The target was a plasmid stabilization protein from the Parcubacteria group, or possibly one domain of it. Its site combined a hydrophobic patch, where helices met a strand, with a strand surface rich in charged side chains.

Target sequence: MRIFFDNKFIKDFKKLPRETHEDTDRLLALVKEDPFHSLLHTKKLGGPLAGLYSFRVKEYRVLFRIEKPDTVFLIEIGNRKDIYKK

Starting antibody Fv: VH: QVQLVQSGAEVKKPGASVKVSCKASGYTFDDYPINWVRQAPGQGLEWMGWIYPLFRYTNYAQKVQGRVTMTADTSTSTAYMDLRSLRSDDTAVYYCARLPSYNSDDDEIQKAVWGQGTTVTVSS VL: DIVMTQTPLSLSVTPGQPASISCKSSQSLKFSDGPTALYWYLQKPGQPPQLLIYEVSNRASGVPDRFSGSGSGTDFTLKISRVEAEDVGIYYCMQTRGKHYTFGQGTKVEIK

A model of the two together, with the target as the first chain:
Amino acid sequence: MRIFFDNKFIKDFKKLPRETHEDTDRLLALVKEDPFHSLLHTKKLGGPLAGLYSFRVKEYRVLFRIEKPDTVFLIEIGNRKDIYKK
Amino acid sequence: QVQLVQSGAEVKKPGASVKVSCKASGYTFDDYPINWVRQAPGQGLEWMGWIYPLFRYTNYAQKVQGRVTMTADTSTSTAYMDLRSLRSDDTAVYYCARLPSYNSDDDEIQKAVWGQGTTVTVSS
Amino acid sequence: DIVMTQTPLSLSVTPGQPASISCKSSQSLKFSDGPTALYWYLQKPGQPPQLLIYEVSNRASGVPDRFSGSGSGTDFTLKISRVEAEDVGIYYCMQTRGKHYTFGQGTKVEIK
């Protein structure tokens, strides 16, 4: 899978602690192999977020979408209590 | 002003390696991928891959997979392309570039720039 | 990988006459949310490539309006309404829809 990083994801990611950056790098390697890799615990979202997915990085969540056949768009990253509010 | 400045020409023997540098200025280096594109003498353009400096995420063309390593030093705003096990058909001009990507706006398009190129000659 | 096929590979044009370059992709270049990831570059003699057209039909900053792009899906065209001496060089189409970027073979434009 190819990964595209949305500008909002980049901006949000830069605000995170450095240790979260290292955890995110490891999980991105899994997303590149398979965005549904069991270690990601990928969750399909519903309601206003239908068509999106999430995976977790400590207390943070990454929102993403899939563009078949080969692309994952990382949309944003944020705290679990804030990221699902739209 | 956005600028990419590359290291100087290289002459190598088959089996050696080459490392080309690309120093960026005039924008936030971390936030955008650097692409590498090469052009053999009298031939067309061939995309080699890209690196996202912030994530150290790389994407390599199939033809060079296993022989290329792309790295970035965010403290110096410099990208590197290391090509190993050189062959005579690796003789080319190597460019670094900010290429337009999916859903770029006009501001991003104005920052689509190419380095001056680095000639790498592989001869016995 | 997505194969990009340009025709013609070489074009000799009388100054002031139109020129047309075709680019065909082996797969659709359209993203599901609308953009079509097709780009045109000009490489003038002795220079790096420069962006002419982005996303099929949008002229990059500073590109004269005699350049126009059109097409959809897999079939694309670059037109030069009146070729000038400064337009000499090699024209490339490029796609970024696939995970690996690919260029067409190039079309050399010369003045006769």

Every structure and outcome here came from a model's prediction, not from an experiment. Binder residues are marked HC (heavy chain) or LC (light chain) and numbered sequentially along each chain; unmarked residues belong to the target.

At the start, the second HC binding loop covered the patch around Phe5, Ile10, Phe13 and Leu28, while the LC loops faced Arg2, Arg65, Glu67 and Asp70. Each mutant was built on and compared with the baseline, the best design so far.

The first mutant changed HC tyrosine 52 to histidine and HC serine 101 to glycine. The tyrosine had rested against Phe5 and Ile10; the serine had no steady contact. The predicted result was a far looser binder. No reliable bound structure emerged, so contacts could not explain the loss.

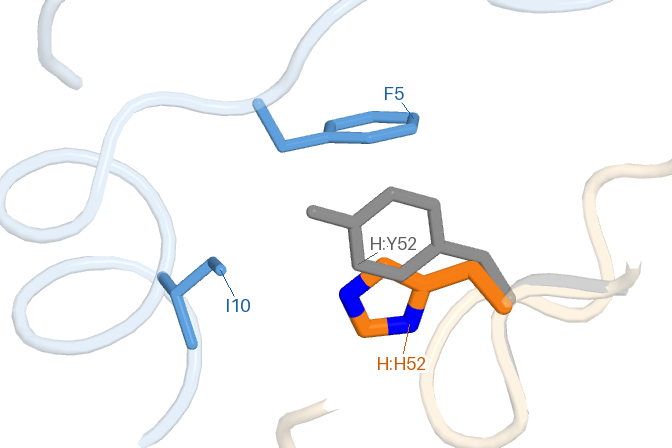
HC tyrosine 52 to histidine, overlaid on the earlier pose near Phe5 and Ile10, with the old side chain gray, the new one orange and target residues blue. Each close-up shows one of several predicted models, with close polar atoms joined by dashes; the text follows the consensus of the predictions, so the two can differ.

The second changed HC tyrosine 52 to threonine, HC tyrosine 102 to arginine and LC phenylalanine 31 to leucine. The latter two rings had covered Phe4 and Phe73, with HC Tyr102 also hydrogen-bonding to Arg65. In the model, the binder became far less sticky. Its placement was uncertain, but removing so much aromatic surface plausibly cost packing.

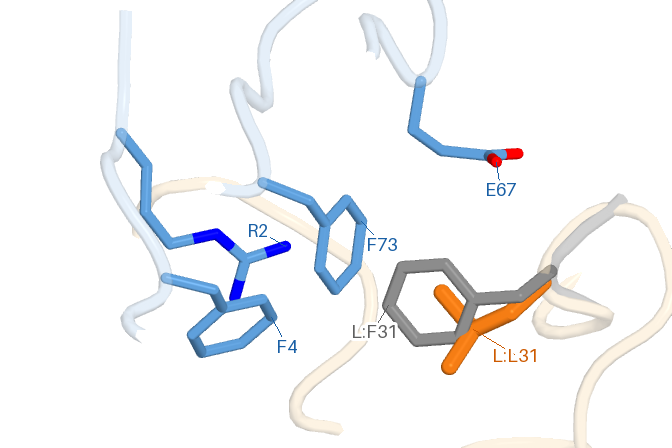
LC phenylalanine 31 to leucine, overlaid on the earlier pose near Arg2, Phe4, Glu67 and Phe73.

Next came HC threonine 28 to glutamate and LC phenylalanine 31 to arginine. The threonine had grazed Lys14, while the phenylalanine lay against Phe4, Glu67 and Phe73. Predicted association deteriorated sharply, leaving no trustworthy complex. A charged group may have been a poor substitute among aromatic neighbors.

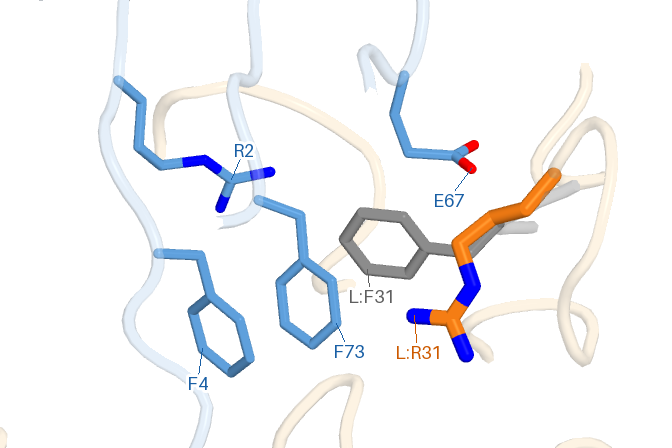
LC phenylalanine 31 to arginine, with Arg2, Phe4, Glu67 and Phe73.

The fourth mutant changed HC tyrosine 57 to threonine and LC lysine 99 to glycine. The tyrosine had touched Ile3, Phe5 and Lys32 and hydrogen-bonded to the Ile3 backbone; the lysine had lain along Arg2 and Asp70. Binding was computed to be far looser, with no dependable structure. Glycine may have sacrificed packing and made its loop more flexible.

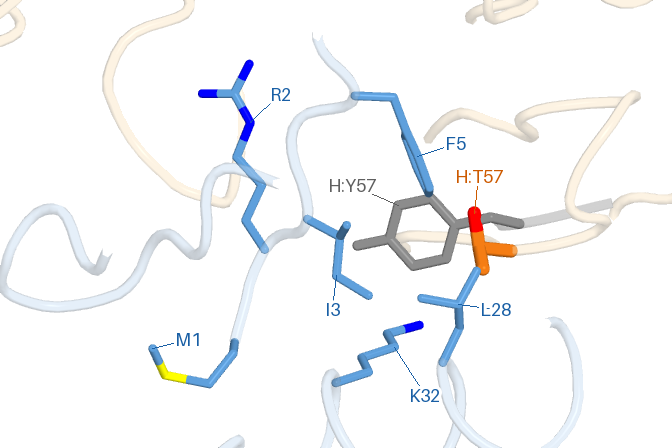
HC tyrosine 57 to threonine, near Ile3, Phe5, Leu28 and Lys32.

The fifth paired HC tyrosine 57 to phenylalanine with LC threonine 96 to asparagine. The old residues had hydrogen-bonded to Ile3 and Arg2, respectively. The changes rendered the modelled binder much less sticky. It could not be placed reliably, and neither change could be singled out.

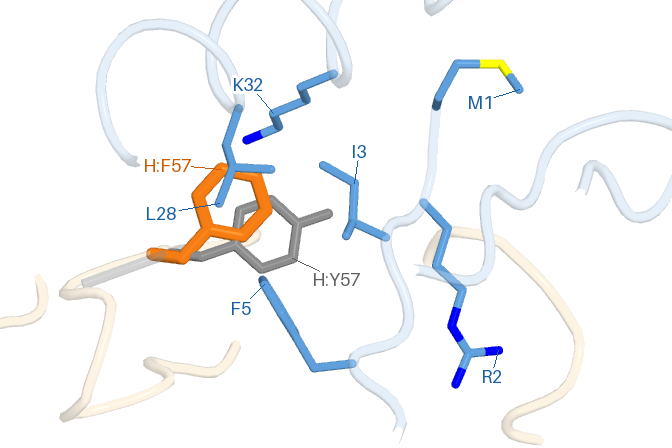
HC tyrosine 57 to phenylalanine, near Ile3, Phe5, Leu28 and Lys32.

The sixth changed HC tyrosine 52 to phenylalanine, HC phenylalanine 55 to lysine and HC tyrosine 57 to leucine. All had touched Phe5, and HC Phe55 also reached Phe9, Ile10, Phe13 and Leu28. Computed association deteriorated greatly. No clear binding arrangement remained, perhaps because burying lysine's charge in a hydrophobic patch is costly.

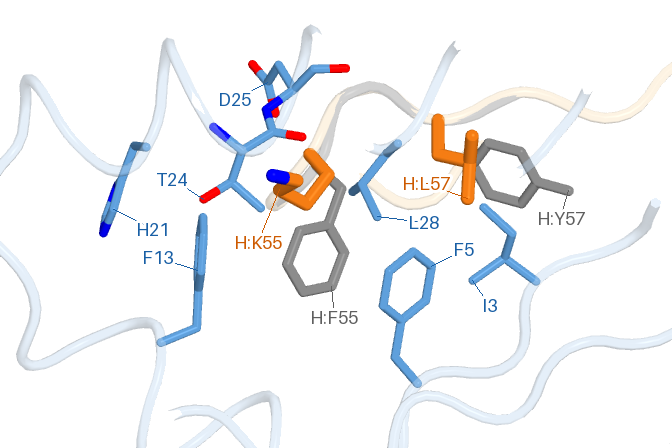
HC phenylalanine 55 to lysine and HC tyrosine 57 to leucine, overlaid on the earlier pose near Phe5, Phe13, Asp25 and Leu28.

The seventh, still built on the starting design, changed LC aspartate 33 to glutamate and LC threonine 96 to glycine. The aspartate had formed a salt bridge with Arg65, and the threonine's backbone had bonded to Arg2. The pair gave a tighter predicted binder, which became the baseline. LC Gly96 kept the backbone bond, while LC Glu33 lost the bridge and only brushed Glu67. Arg2 traded a hydrogen bond with LC Arg97 for one with LC Tyr101, and the two arginines were no longer close, possibly easing repulsion.

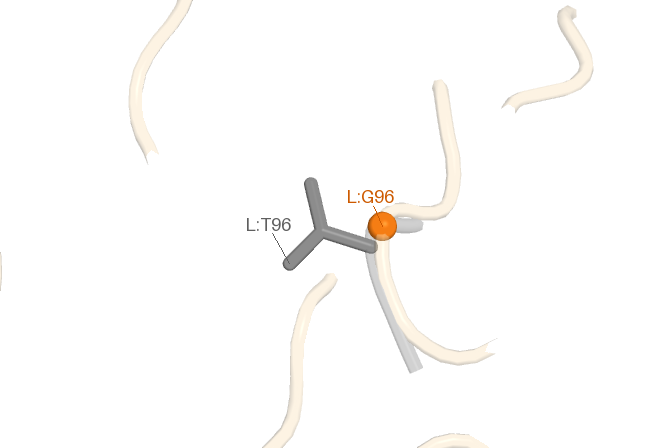
LC threonine 96 to glycine, with no target residue near enough to draw.

The eighth changed HC tyrosine 52 to histidine, HC tyrosine 57 to valine and LC proline 35 to lysine. Both tyrosines had touched Phe5; the proline had no steady partner. The modelled binder became far stickier, and all three changes entered the baseline. HC His52 still met Phe5, HC Val57 gave up the Ile3 bond but fitted against Phe5 and Leu28, and LC Lys35 made no steady contact. HC Asn103 gained a hydrogen bond to the Phe5 backbone, and LC Glu33 bridged to Arg65. Smaller side chains may have let the loops settle, though the same histidine had appeared in a much poorer mutant, so its companions probably mattered.

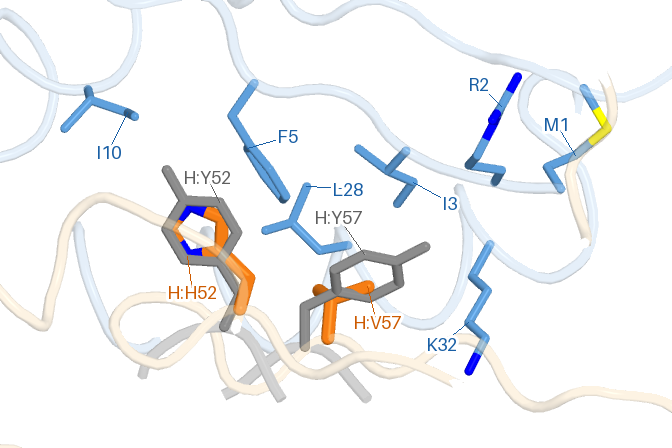
HC tyrosine 57 to valine and HC tyrosine 52 to histidine, near Ile3, Phe5, Ile10 and Leu28.

The ninth changed HC threonine 28 to arginine, HC serine 101 to glutamate and LC serine 32 to glutamine. The HC residues had skimmed Lys14 and Phe4, respectively, and LC Ser32 had hydrogen-bonded to Glu67. Predicted association deteriorated. HC Arg28 brought positive charge near Lys14, LC Gln32 lost the side-chain bond, and HC Glu101 met Phe4 while HC Tyr102 lost Phe4 and Arg65. Any of these could have contributed.

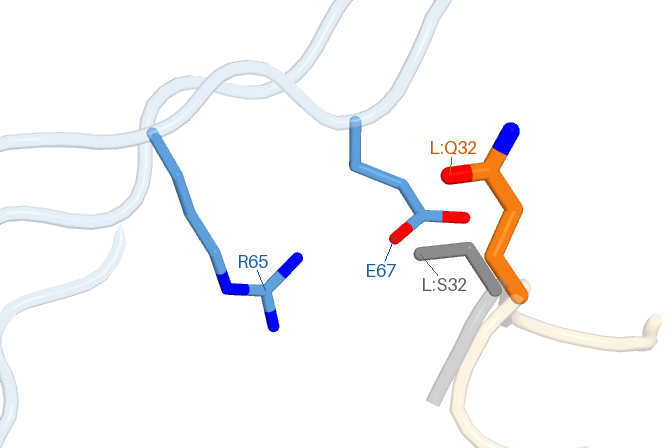
LC serine 32 to glutamine, with Arg65 and Glu67.

The tenth changed HC tryptophan 50 to glutamate and LC glycine 96 to threonine. The tryptophan had leaned on Arg2, to which the glycine's backbone bonded. The binder was predicted to be tighter and became the baseline. The restored LC Thr96 kept that bond, while HC Glu50 scarcely reached Arg2. Negative charge near the arginine might have helped, but no salt bridge appeared, and the contacts left the gain unexplained.

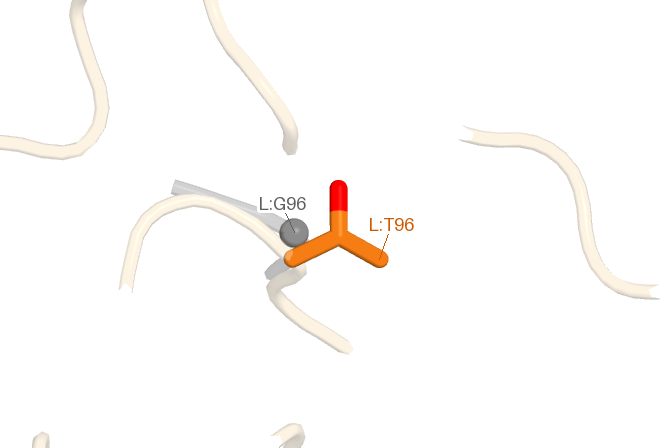
LC glycine 96 to threonine, with no target residue within drawing range.

The eleventh changed HC aspartate 31 to asparagine and HC phenylalanine 55 to tyrosine. The aspartate had paired with Lys14, and the phenylalanine had filled the hydrophobic patch. In the model, the binder became less sticky. HC Tyr55 kept the same neighbors, but the Lys14 salt bridge became a hydrogen bond, and HC Glu108 lost a bond to Asn7. Either the missing charge or a hydroxyl in oily surroundings could have been responsible.

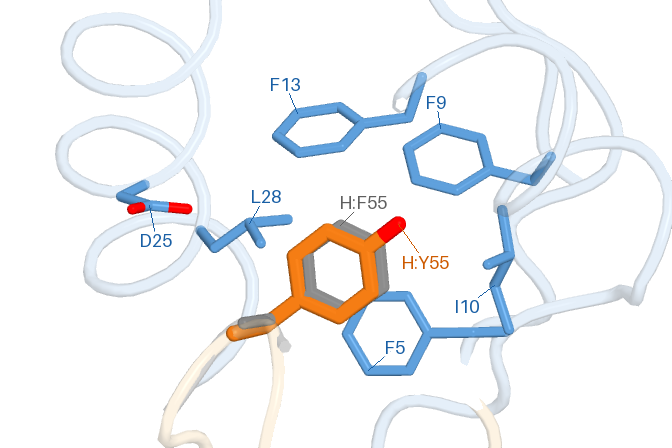
HC phenylalanine 55 to tyrosine, among Phe5, Phe9, Ile10, Phe13, Asp25 and Leu28.

The twelfth changed HC valine 57 to phenylalanine and LC arginine 97 to tyrosine. The valine had touched Phe5 and Leu28; the arginine had formed a salt bridge with Glu67. Computed association deteriorated sharply. HC Phe57 left Leu28 for Arg2, Ile3 and Lys32, LC Tyr97 replaced the bridge with a hydrogen bond, and HC Asn103 lost its bond to Phe5. The added ring packing apparently could not compensate.

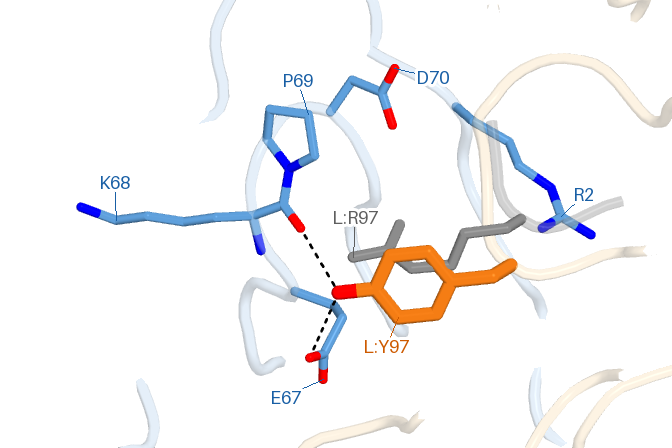
LC arginine 97 to tyrosine, near Arg2, Glu67, Lys68 and Asp70.

The thirteenth changed HC leucine 54 to tyrosine and LC arginine 97 to serine. The leucine had rested on Phe13 and Lys14, while the arginine engaged Arg2, Glu67 and Lys68. The result was a looser predicted binder. HC Tyr54 kept its neighbors, but LC Ser97 retained only the backbone bond to Arg2, suggesting that arginine's reach and charge mattered.

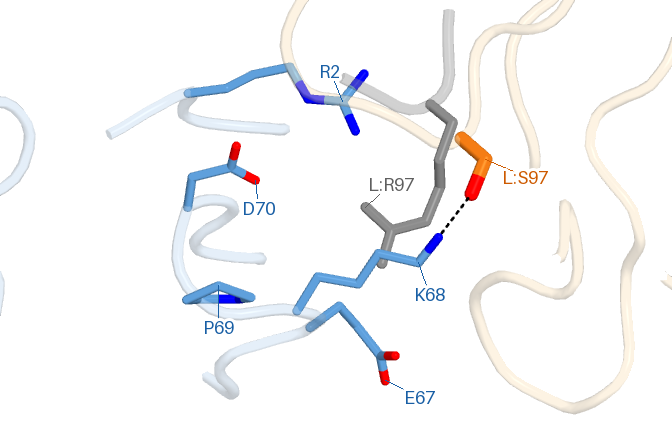
LC arginine 97 to serine, near Arg2, Glu67, Lys68 and Asp70.

The fourteenth changed HC histidine 52 to asparagine, HC asparagine 103 to leucine and LC glycine 98 to glutamate. Both HC residues had contacted Phe5, and the glycine's backbone had bonded to Arg2. The modelled binder became far less sticky. It shifted on the target, with HC Asn52 only grazing Phe5 and Ile10, HC Leu103 reaching Asp6, Lys8, Ile75 and Glu76, and LC Glu98 lying against Glu67. Lost backbone bonds and neighboring negative charges were plausible causes.

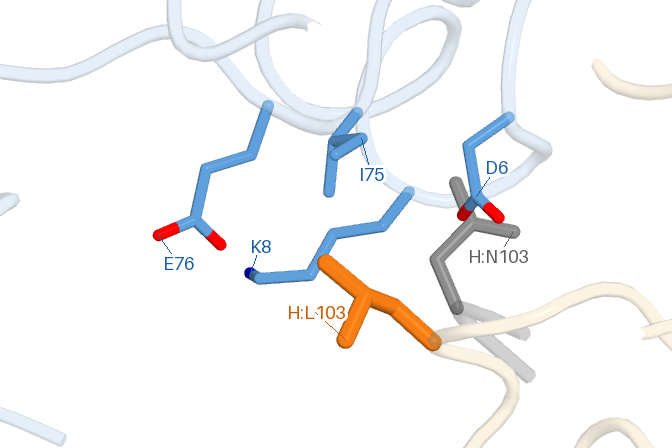
HC asparagine 103 to leucine, with the old binder overlaid on the new pose near Asp6, Lys8, Ile75 and Glu76.

The fifteenth changed HC threonine 58 to aspartate, LC arginine 97 to tyrosine and LC lysine 99 to histidine. Their partners had included Lys32, Glu67 and Asp70, respectively. Predicted association deteriorated greatly. HC Asp58 gained a salt bridge with Lys32, HC Glu50 gained one with Arg2, and LC His99 stayed against Arg2 and Asp70. However, LC Tyr97 lost Glu67, again suggesting that this pairing was hard to replace.

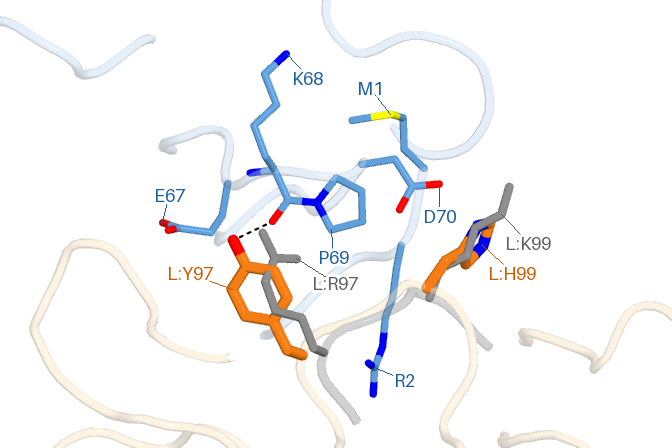
LC arginine 97 to tyrosine and LC lysine 99 to histidine, near Arg2, Glu67, Lys68 and Asp70.

The sixteenth changed HC valine 57 to tyrosine and LC lysine 99 to arginine. The valine had met Phe5 and Leu28, and the lysine Arg2 and Asp70. Predicted binding was neither appreciably tighter nor looser, so the baseline stayed. LC Arg99 preserved the lysine's contacts, while HC Tyr57 lost Leu28 and recovered the Ile3 backbone bond, perhaps an even trade.

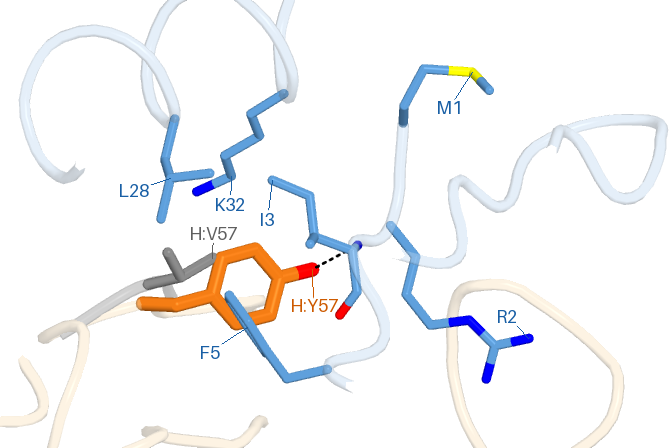
HC valine 57 to tyrosine, near Ile3, Phe5, Leu28 and Lys32.

The best design overall was the tenth mutant, with a confidently modelled interface and far better predicted binding than the start. It carried HC Glu50, HC His52, HC Val57, LC Glu33 and LC Lys35 in place of the original residues.

Final sequence: VH: QVQLVQSGAEVKKPGASVKVSCKASGYTFDDYPINWVRQAPGQGLEWMGEIHPLFRVTNYAQKVQGRVTMTADTSTSTAYMDLRSLRSDDTAVYYCARLPSYNSDDDEIQKAVWGQGTTVTVSS VL: DIVMTQTPLSLSVTPGQPASISCKSSQSLKFSEGKTALYWYLQKPGQPPQLLIYEVSNRASGVPDRFSGSGSGTDFTLKISRVEAEDVGIYYCMQTRGKHYTFGQGTKVEIK

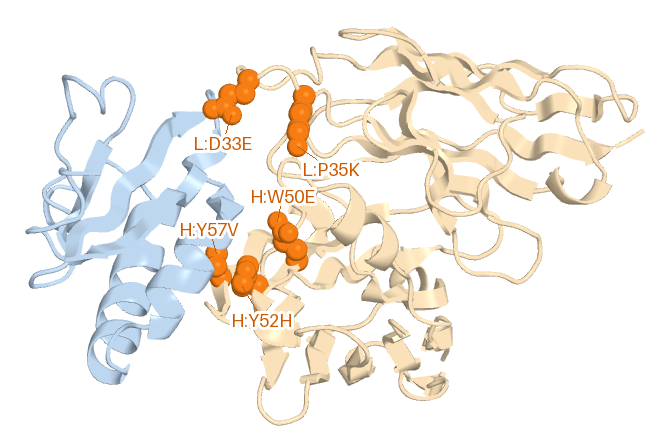
The final complex, with the target pale blue, the binder pale orange and side chains that differ from the start as orange spheres.

The predictions favored hydrophobic side chains at HC Leu54 and HC Phe55 over the helical patch, and aromatic rings at HC Tyr102 and LC Phe31 over Phe4 and Phe73. Beside Phe5, HC His52 worked with either a compact valine or a hydrogen-bonding tyrosine at HC position 57. Around this core they favored complementary charges: HC Asp31 with Lys14, LC Glu33 with Arg65, and especially LC Arg97 with Glu67. HC Asn103 supplied a small polar group for the Phe5 backbone, as LC Ser32 did for Glu67, while the backbone of LC positions 96 to 98 held Arg2 beside a long lysine or arginine at LC position 99.

Because changes always came in groups, these preferences remained inferences. The predictions disfavored mutants that put polar groups at HC position 55, stripped the rings from Phe4, brought new like charges near Lys14 or Glu67, or gave up LC Arg97, even when salt bridges formed elsewhere.